User: A tryptophan, one of a back-to-back pair, sits on a strand of my target, the seed storage protein legumin type B-like. My binder is a nanobody, numbered sequentially rather than by an antibody scheme.

Target: METDLSPKLAKKVYGGDGGAYYAWCPEELPMLRQGNIGAAKLALEKNGFALPRYSDSAKVAYVLQGSGVAGVVLPEKEEKVVAIKKGDAIALPFGVVTWWYNKEDTELVVLFLGDTKTGHKAGSFTDFYLTGSNGIWRCARY

Starting nanobody: DVQLQASGGGSVQAGGSLRLSCVASQNISSFDAMGWYRQVPGSQRERVALILMNQLFYAGSVEGRFTISRDNAKNSIYLQMNNLKPEDSAVYYCRALGANSYWGQGTQVTVSS

A model of the two together, with the target as the first chain:
């Protein structure tokens, strides 16, 4: 089967009242699988909160739009909370827990790009919630 | 099922103080966020103060006057409201976010000019 190189929009994976999480899937973009590249984005409306989660892949987070706050918890370290704005990048190594919050009126959009070689599925991130959820991104307006 | 019970409302003159309390039916350390909202009839509920993961956030209209706090031993959060203004009059609700979003019953705050 010939590889489809057409550009694709990210598909909504999870959503809630406060925002949504989107991913580019290797089923529609086979080169992600071949290259072991994960790609996803988070969009949070005003007062949107993405609950704490952990990923099977290391990523760079890049702020495409808006501003907000990110919490980052490295293994065996205390939480570090940082302000983020359009153009900022954050390295998210394997084993990091993150949460994201938008207290501003402008929608916060964060792009995630990462290496899926150590992940469960090539070309795809597998994320887990610390609150006992089944790994679904949860967004709430808070 | 989680139950939240808010109390401490009342009537006060402008410039006065009130302290709201919210008691949860379970261990509050299990919630990712807890906070206070308020609502004036005919309007949407608005966020007043929030403890999110361990960070405090305040609406601009109350910053410097209100303080949210938490006491894990009493399964409670509090809202200390100082220098109250007539525009602070509203029904105040506590909220918790964990596996689900839970709301308490309201407590009325009335500030006279």
């Amino acid at each position: 089967m010939e590889t489809d190189l057409s550009p694709k929009l990210a598909k909504k994976v999870y959503g809630g009242d406060g925002g949504a999480y989107y991913a580019w899937c290797p089923e529609e973009l086979p080169m992600l699988r071949q290259g072991n590249i994960g790609a996803a984005k988070l969009a949070l409306e005003k007062n949107g909160f993405a609950l704490p989660r952990y990923s099977d892949s290391a990523k760079v987070a890049y702020v495409l739009q808006g501003s907000g706050v990110a919490g980052v918890v490295l293994p065996e370290k205390e939480e570090k909370v940082v302000a983020i704005k359009k153009g900022d990048a954050i390295a998210l190594p394997f084993g990091v827990v993150t949460w994201w919050y938008n207290k501003e009126d402008t929608e916060l959009v964060v792009l995630f790009l990462g290496d899926t070689k150590t992940g469960h599925k090539a070309g795809s991130f597998t994320d887990f919630y610390l609150t006992g959820s089944n790994g679904i991104w949860r967004c709430a307006r808070y | 099922d989680v139950q939240l019970q808010a109390s401490g409302g009342g009537s006060v003159q402008a410039g006065g103080s009130l302290r709201l309390s919210c008691v949860a039916s379970q261990n509050i350390s299990s919630f990712d966020a807890m906070g206070w909202y308020r609502q004036v009839p005919g309007s949407q509920r608005e966020r007043v103060a929030l403890i999110l993961m361990n960070q405090l956030f305040y609406a601009g209209s109350v910053e410097g006057r209100f303080t949210i706090s938490r006491d894990n031993a009493k399964n409670s959060i509090y809202l200390q409201m100082n220098n109250l203004k007539p525009e602070d009059s509203a029904v105040y609700y506590c909220r918790a976010l964990g596996a689900n979003s839970y709301w308490g019953q309201g407590t009325q705050v009335t500030v006279s000019s």

Does F57I, in the binder's CDR2, leave binding unchanged?

Model: No, predicted binding goes down. All structures and outcomes here come from evaluating computer-modelled interfaces, not from measurement. The swap trades an aromatic ring for a branched chain, but neither design docks convincingly, so contacts cannot explain the drop.

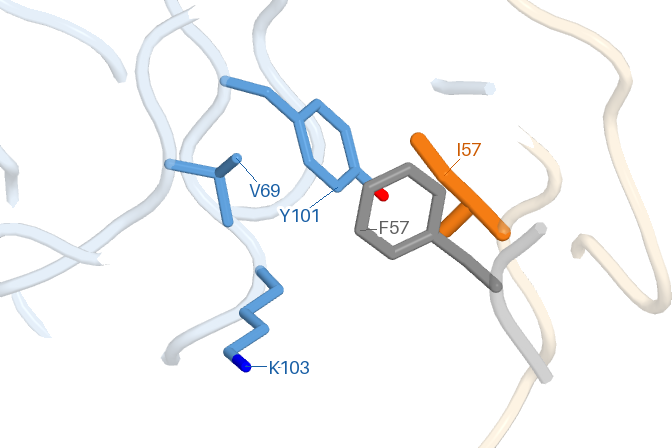
F57I near target Val69, Tyr101 and Lys103, with the old side chain gray, the new one orange and target residues blue. Each close-up shows one of several predicted models, with close polar atoms joined by dashes; the text counts only contacts that most of the models share.

User: Would the starting design bind better or worse after F57W?

Model: Worse, the prediction suggests. Tryptophan keeps the aromatic character and adds bulk, but the placement remains too uncertain to say what it touches.

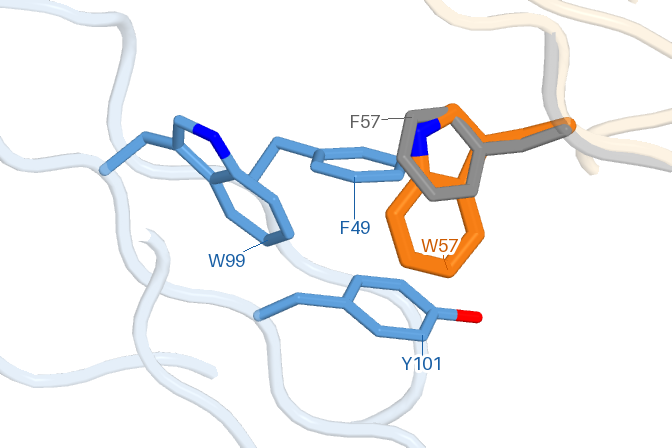
F57W with target Phe49, Trp99 and Tyr101, the old binder laid onto the new pose.

User: Would M34Y in CDR1, with M53Y and F57V in CDR2, strengthen the grip?

Model: No, the modelled grip weakens. Two flexible methionines become rigid rings while position 57 loses its ring. With no reliable pose and simultaneous swaps, none can be singled out.

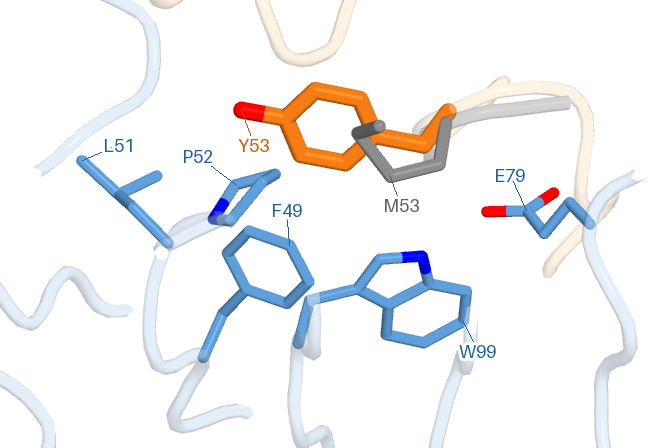
M53Y beside target Phe49, Pro52 and Trp99.

User: Is F57G neutral for binding?

Model: No, it is predicted to be detrimental. Glycine removes the side chain and loosens the backbone, though again there is no trustworthy interface to inspect. The starting design remains the current lead.

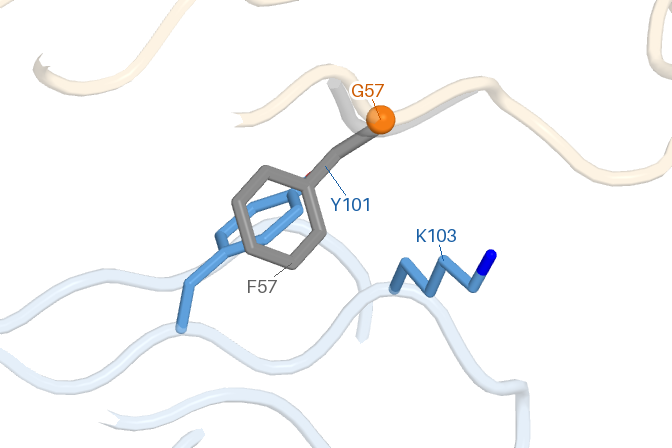
F57G near target Tyr101 and Lys103, the old binder laid onto the new pose.

User: Rank D32M, in CDR1, against the current lead.

Model: The mutant appears far stronger in the prediction and becomes the current lead. A credible pose emerges, with binder Met32 against target Phe49, Leu51, Pro52 and Thr131. That patch is mostly nonpolar, and aspartate is costly to strip of water, so losing the charge may matter more than gaining methionine.

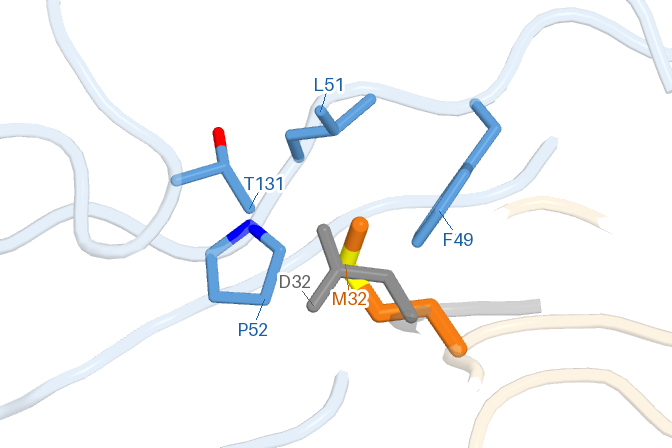
D32M with target Phe49, Leu51, Pro52 and Thr131.

User: What is the impact of M32W, A33W and F57H together?

Model: Computed binding strength falls sharply, and the pose becomes unreliable. In the current lead, Met32 occupies that nonpolar patch, Ala33 touches target Tyr142, and Phe57 rests on target Val69, Tyr101 and Lys103. Adjacent tryptophans may crowd CDR1, and histidine is more polar than phenylalanine, but their effects cannot be separated.

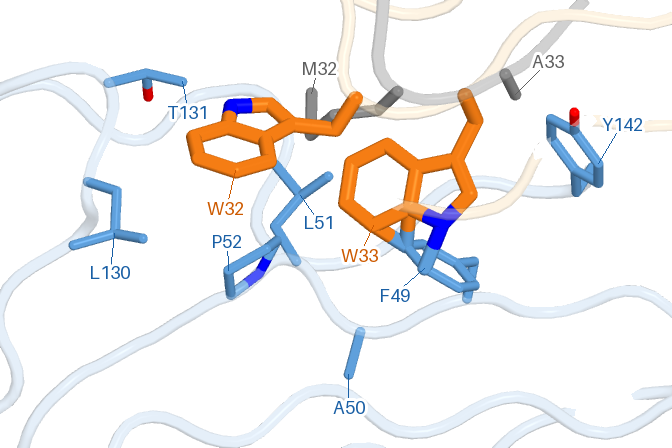
M32W and A33W among target Phe49, Leu51, Pro52 and Tyr142.

User: Does G98S, in CDR3, leave binding unchanged?

Model: Yes, predicted binding is about the same, so the current lead stays. Neither glycine nor serine makes lasting contact with the target. The neighbouring binder Leu97 loses a backbone hydrogen bond to target Tyr142, apparently at little cost.

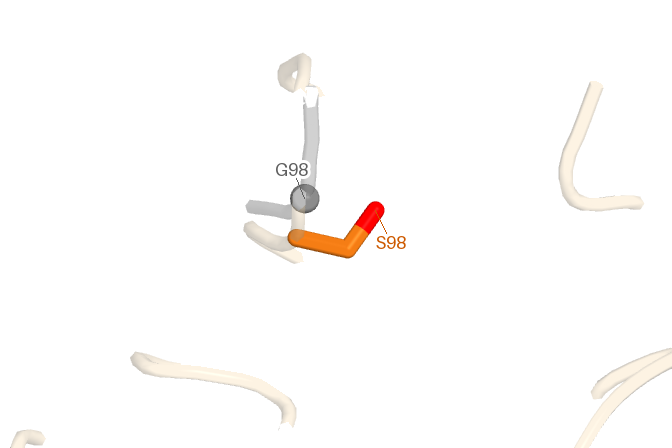
G98S, with no target residue close enough to be drawn.

User: Would binding be better or worse after L97I?

Model: Worse, according to the model. Binder Leu97 lies against target Phe49 and Tyr142, with that backbone bond to the latter. Isoleucine keeps only the Tyr142 packing. Binder Met32 also loses Phe49, and binder Arg95 loses its hold on target Arg141 and Tyr142, although binder Leu52 picks up Tyr142. Branching nearer the backbone may disturb the fit in this pose.

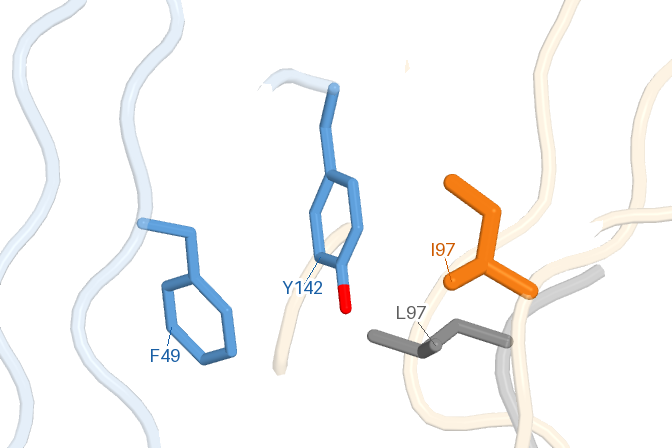
L97I with target Phe49 and Tyr142.

User: Would L50I, L52M and M53L, all in CDR2, strengthen the grip?

Model: No, the predicted grip is far weaker, with no dependable pose. Beforehand, binder Leu50 touches target Tyr142, Leu52 sits on target Phe49, Trp99 and Tyr101, and Met53 meets target Phe49, Pro52 and Trp99. All the replacements are hydrophobic, which suggests that shape matters on this aromatic surface, though no single swap can be blamed.

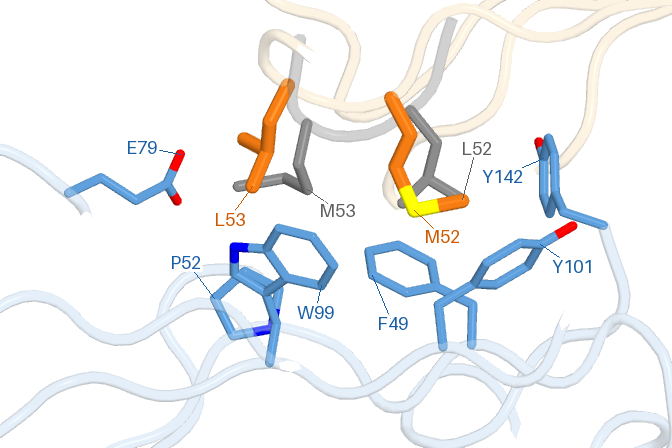
L52M and M53L near target Phe49, Pro52, Trp99 and Tyr101, the mutant laid onto the earlier pose.

User: Is M53Y alone a neutral change?

Model: No, it is computed to be severely detrimental, and the docking turns uncertain. Binder Met53 can bend to fit among target Phe49, Pro52 and Trp99, where a broad, rigid ring probably cannot.

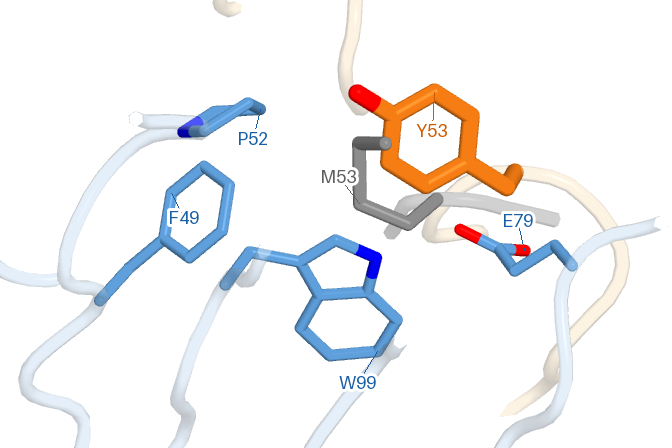
M53Y with target Phe49, Pro52 and Trp99, the mutant laid onto the earlier pose.

User: Rank the mutant carrying L56I, L97E and G98S against the current lead.

Model: The mutant is predicted to bind far more strongly and becomes the current lead, with these swaps added to D32M. The pose shifts. Binder Glu97 meets target Leu51, replacing leucine's contacts with Phe49 and Tyr142. Ser98 grazes Leu51, while position 56 stays clear of the target.

Elsewhere, binder Met32 exchanges target Phe49 for Tyr129 and Leu130, and binder Tyr37 hydrogen-bonds to target Asp17. Binder Ala33 leaves target Tyr142, and binder Arg47 loses its bond to target Tyr101. Glu97 lies near the like-charged Asp17, normally a liability, so the gain may come from the overall reseating. G98S alone is neutral, and the other swaps are untested singly.

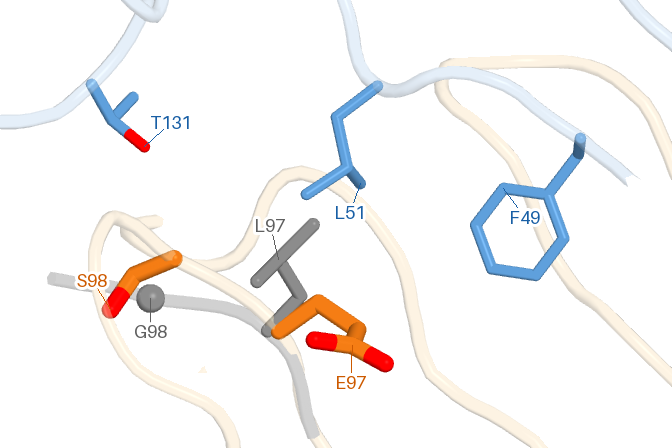
L97E and G98S with target Phe49, Leu51 and Thr131, the old binder laid onto the new pose.

User: What impact does N54P, in CDR2, have?

Model: Expected binding strength drops steeply, and no convincing pose remains. Binder Asn54 only brushes target Glu79, too little to explain the loss. Proline restricts the backbone and lacks an amide hydrogen, so it may distort the loop carrying Leu52 and Met53.

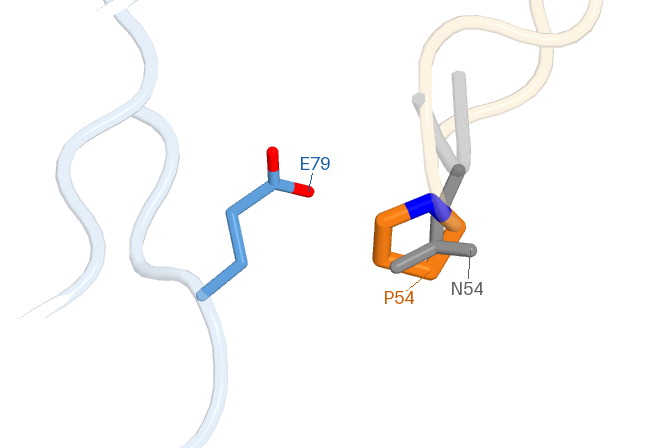
N54P beside target Glu79.

User: Does F57Y leave binding unchanged?

Model: No, modelled binding goes down a long way. Binder Phe57 lies on target Trp99 and Tyr101, whereas tyrosine touches Tyr101 and Lys103, and the pose moves. Binder Ala33 regains target Tyr142 and binder Arg47 bonds to target Asn47 and Tyr101, but Met32 loses Tyr129 and Leu130, and Tyr37 loses Asp17. Every replacement tried at 57 comes in a poorer design, suggesting that the plain phenyl ring fits best.

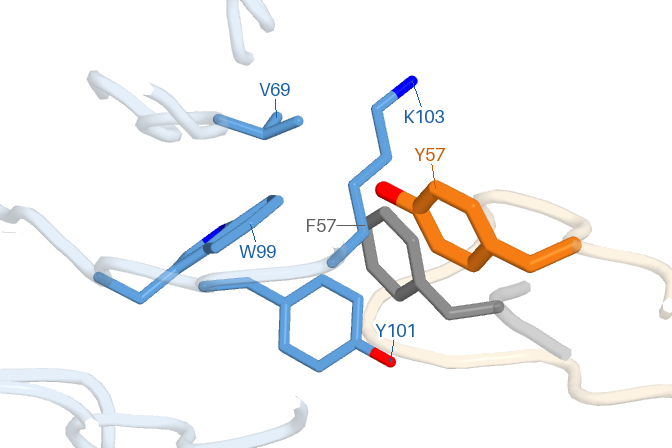
F57Y with target Val69, Trp99, Tyr101 and Lys103.

User: Better or worse after L52A?

Model: Far worse, the model indicates, with the placement now in doubt. Binder Leu52 nestles against target Phe49, Pro52 and Trp99. Alanine is probably too short to cover them, leaving a gap in the hydrophobic centre.

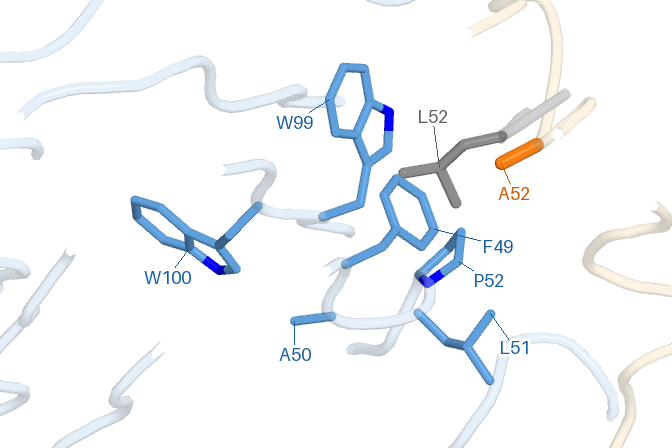
L52A with target Phe49, Pro52 and Trp99.

User: Would M32S strengthen the grip?

Model: Yes, it strengthens predicted binding, and this mutant becomes the current lead. Binder Met32 touches target Leu51, Pro52, Tyr129, Leu130 and Thr131, while serine keeps only Pro52. However, binder Leu52 gains target Tyr101, and binder Asn54 now hydrogen-bonds to target Glu79. A small, uncharged residue may let CDR2 settle more closely, which fits the idea that aspartate's charge is the original obstacle.

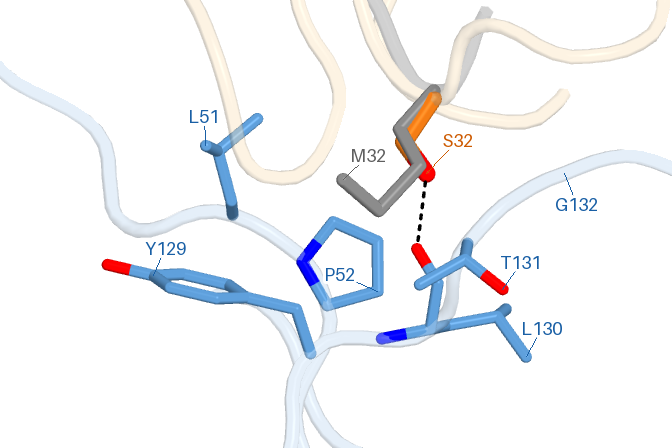
M32S with target Leu51, Pro52, Tyr129, Leu130 and Thr131.

User: Which design comes out best overall?

Model: That mutant, which differs from the start by D32S, L56I, L97E and G98S. It is predicted to bind far better, with a confidently modelled interface.

Final nanobody: DVQLQASGGGSVQAGGSLRLSCVASQNISSFSAMGWYRQVPGSQRERVALILMNQIFYAGSVEGRFTISRDNAKNSIYLQMNNLKPEDSAVYYCRAESANSYWGQGTQVTVSS

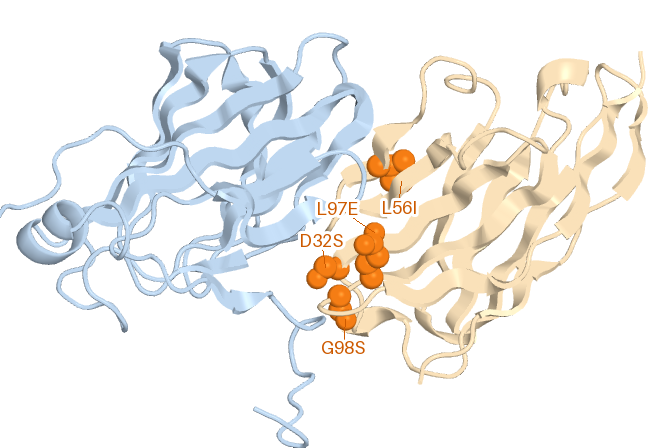
The final complex, with the target pale blue, the binder pale orange and side chains that differ from the start as orange spheres.

User: So what does this target want from a binder?

Model: The predictions favor well-fitted hydrophobic side chains over target Phe49, Trp99 and Tyr101, supplied mainly by CDR2. They support leucine at binder position 52, flexible methionine at 53 and phenylalanine at 57, with Leu50 and Ala33 also covering Phe49. At 32 they prefer something small and uncharged beside target Pro52.

Polar contacts surround this core in the model. Binder Asn54 hydrogen-bonds to target Glu79, and binder Arg47 to the backbone of target Asn47. Binder Glu63 and Arg95 form salt bridges with target Lys103 and Asp17 respectively, though neither is tested by a swap. Glu97 rests on target Leu51 and is supported only alongside its companion swaps.

The predictions argue against aspartate at 32, shrinking Leu52, tyrosine at 53, proline at 54 and replacing Phe57, even with another aromatic residue.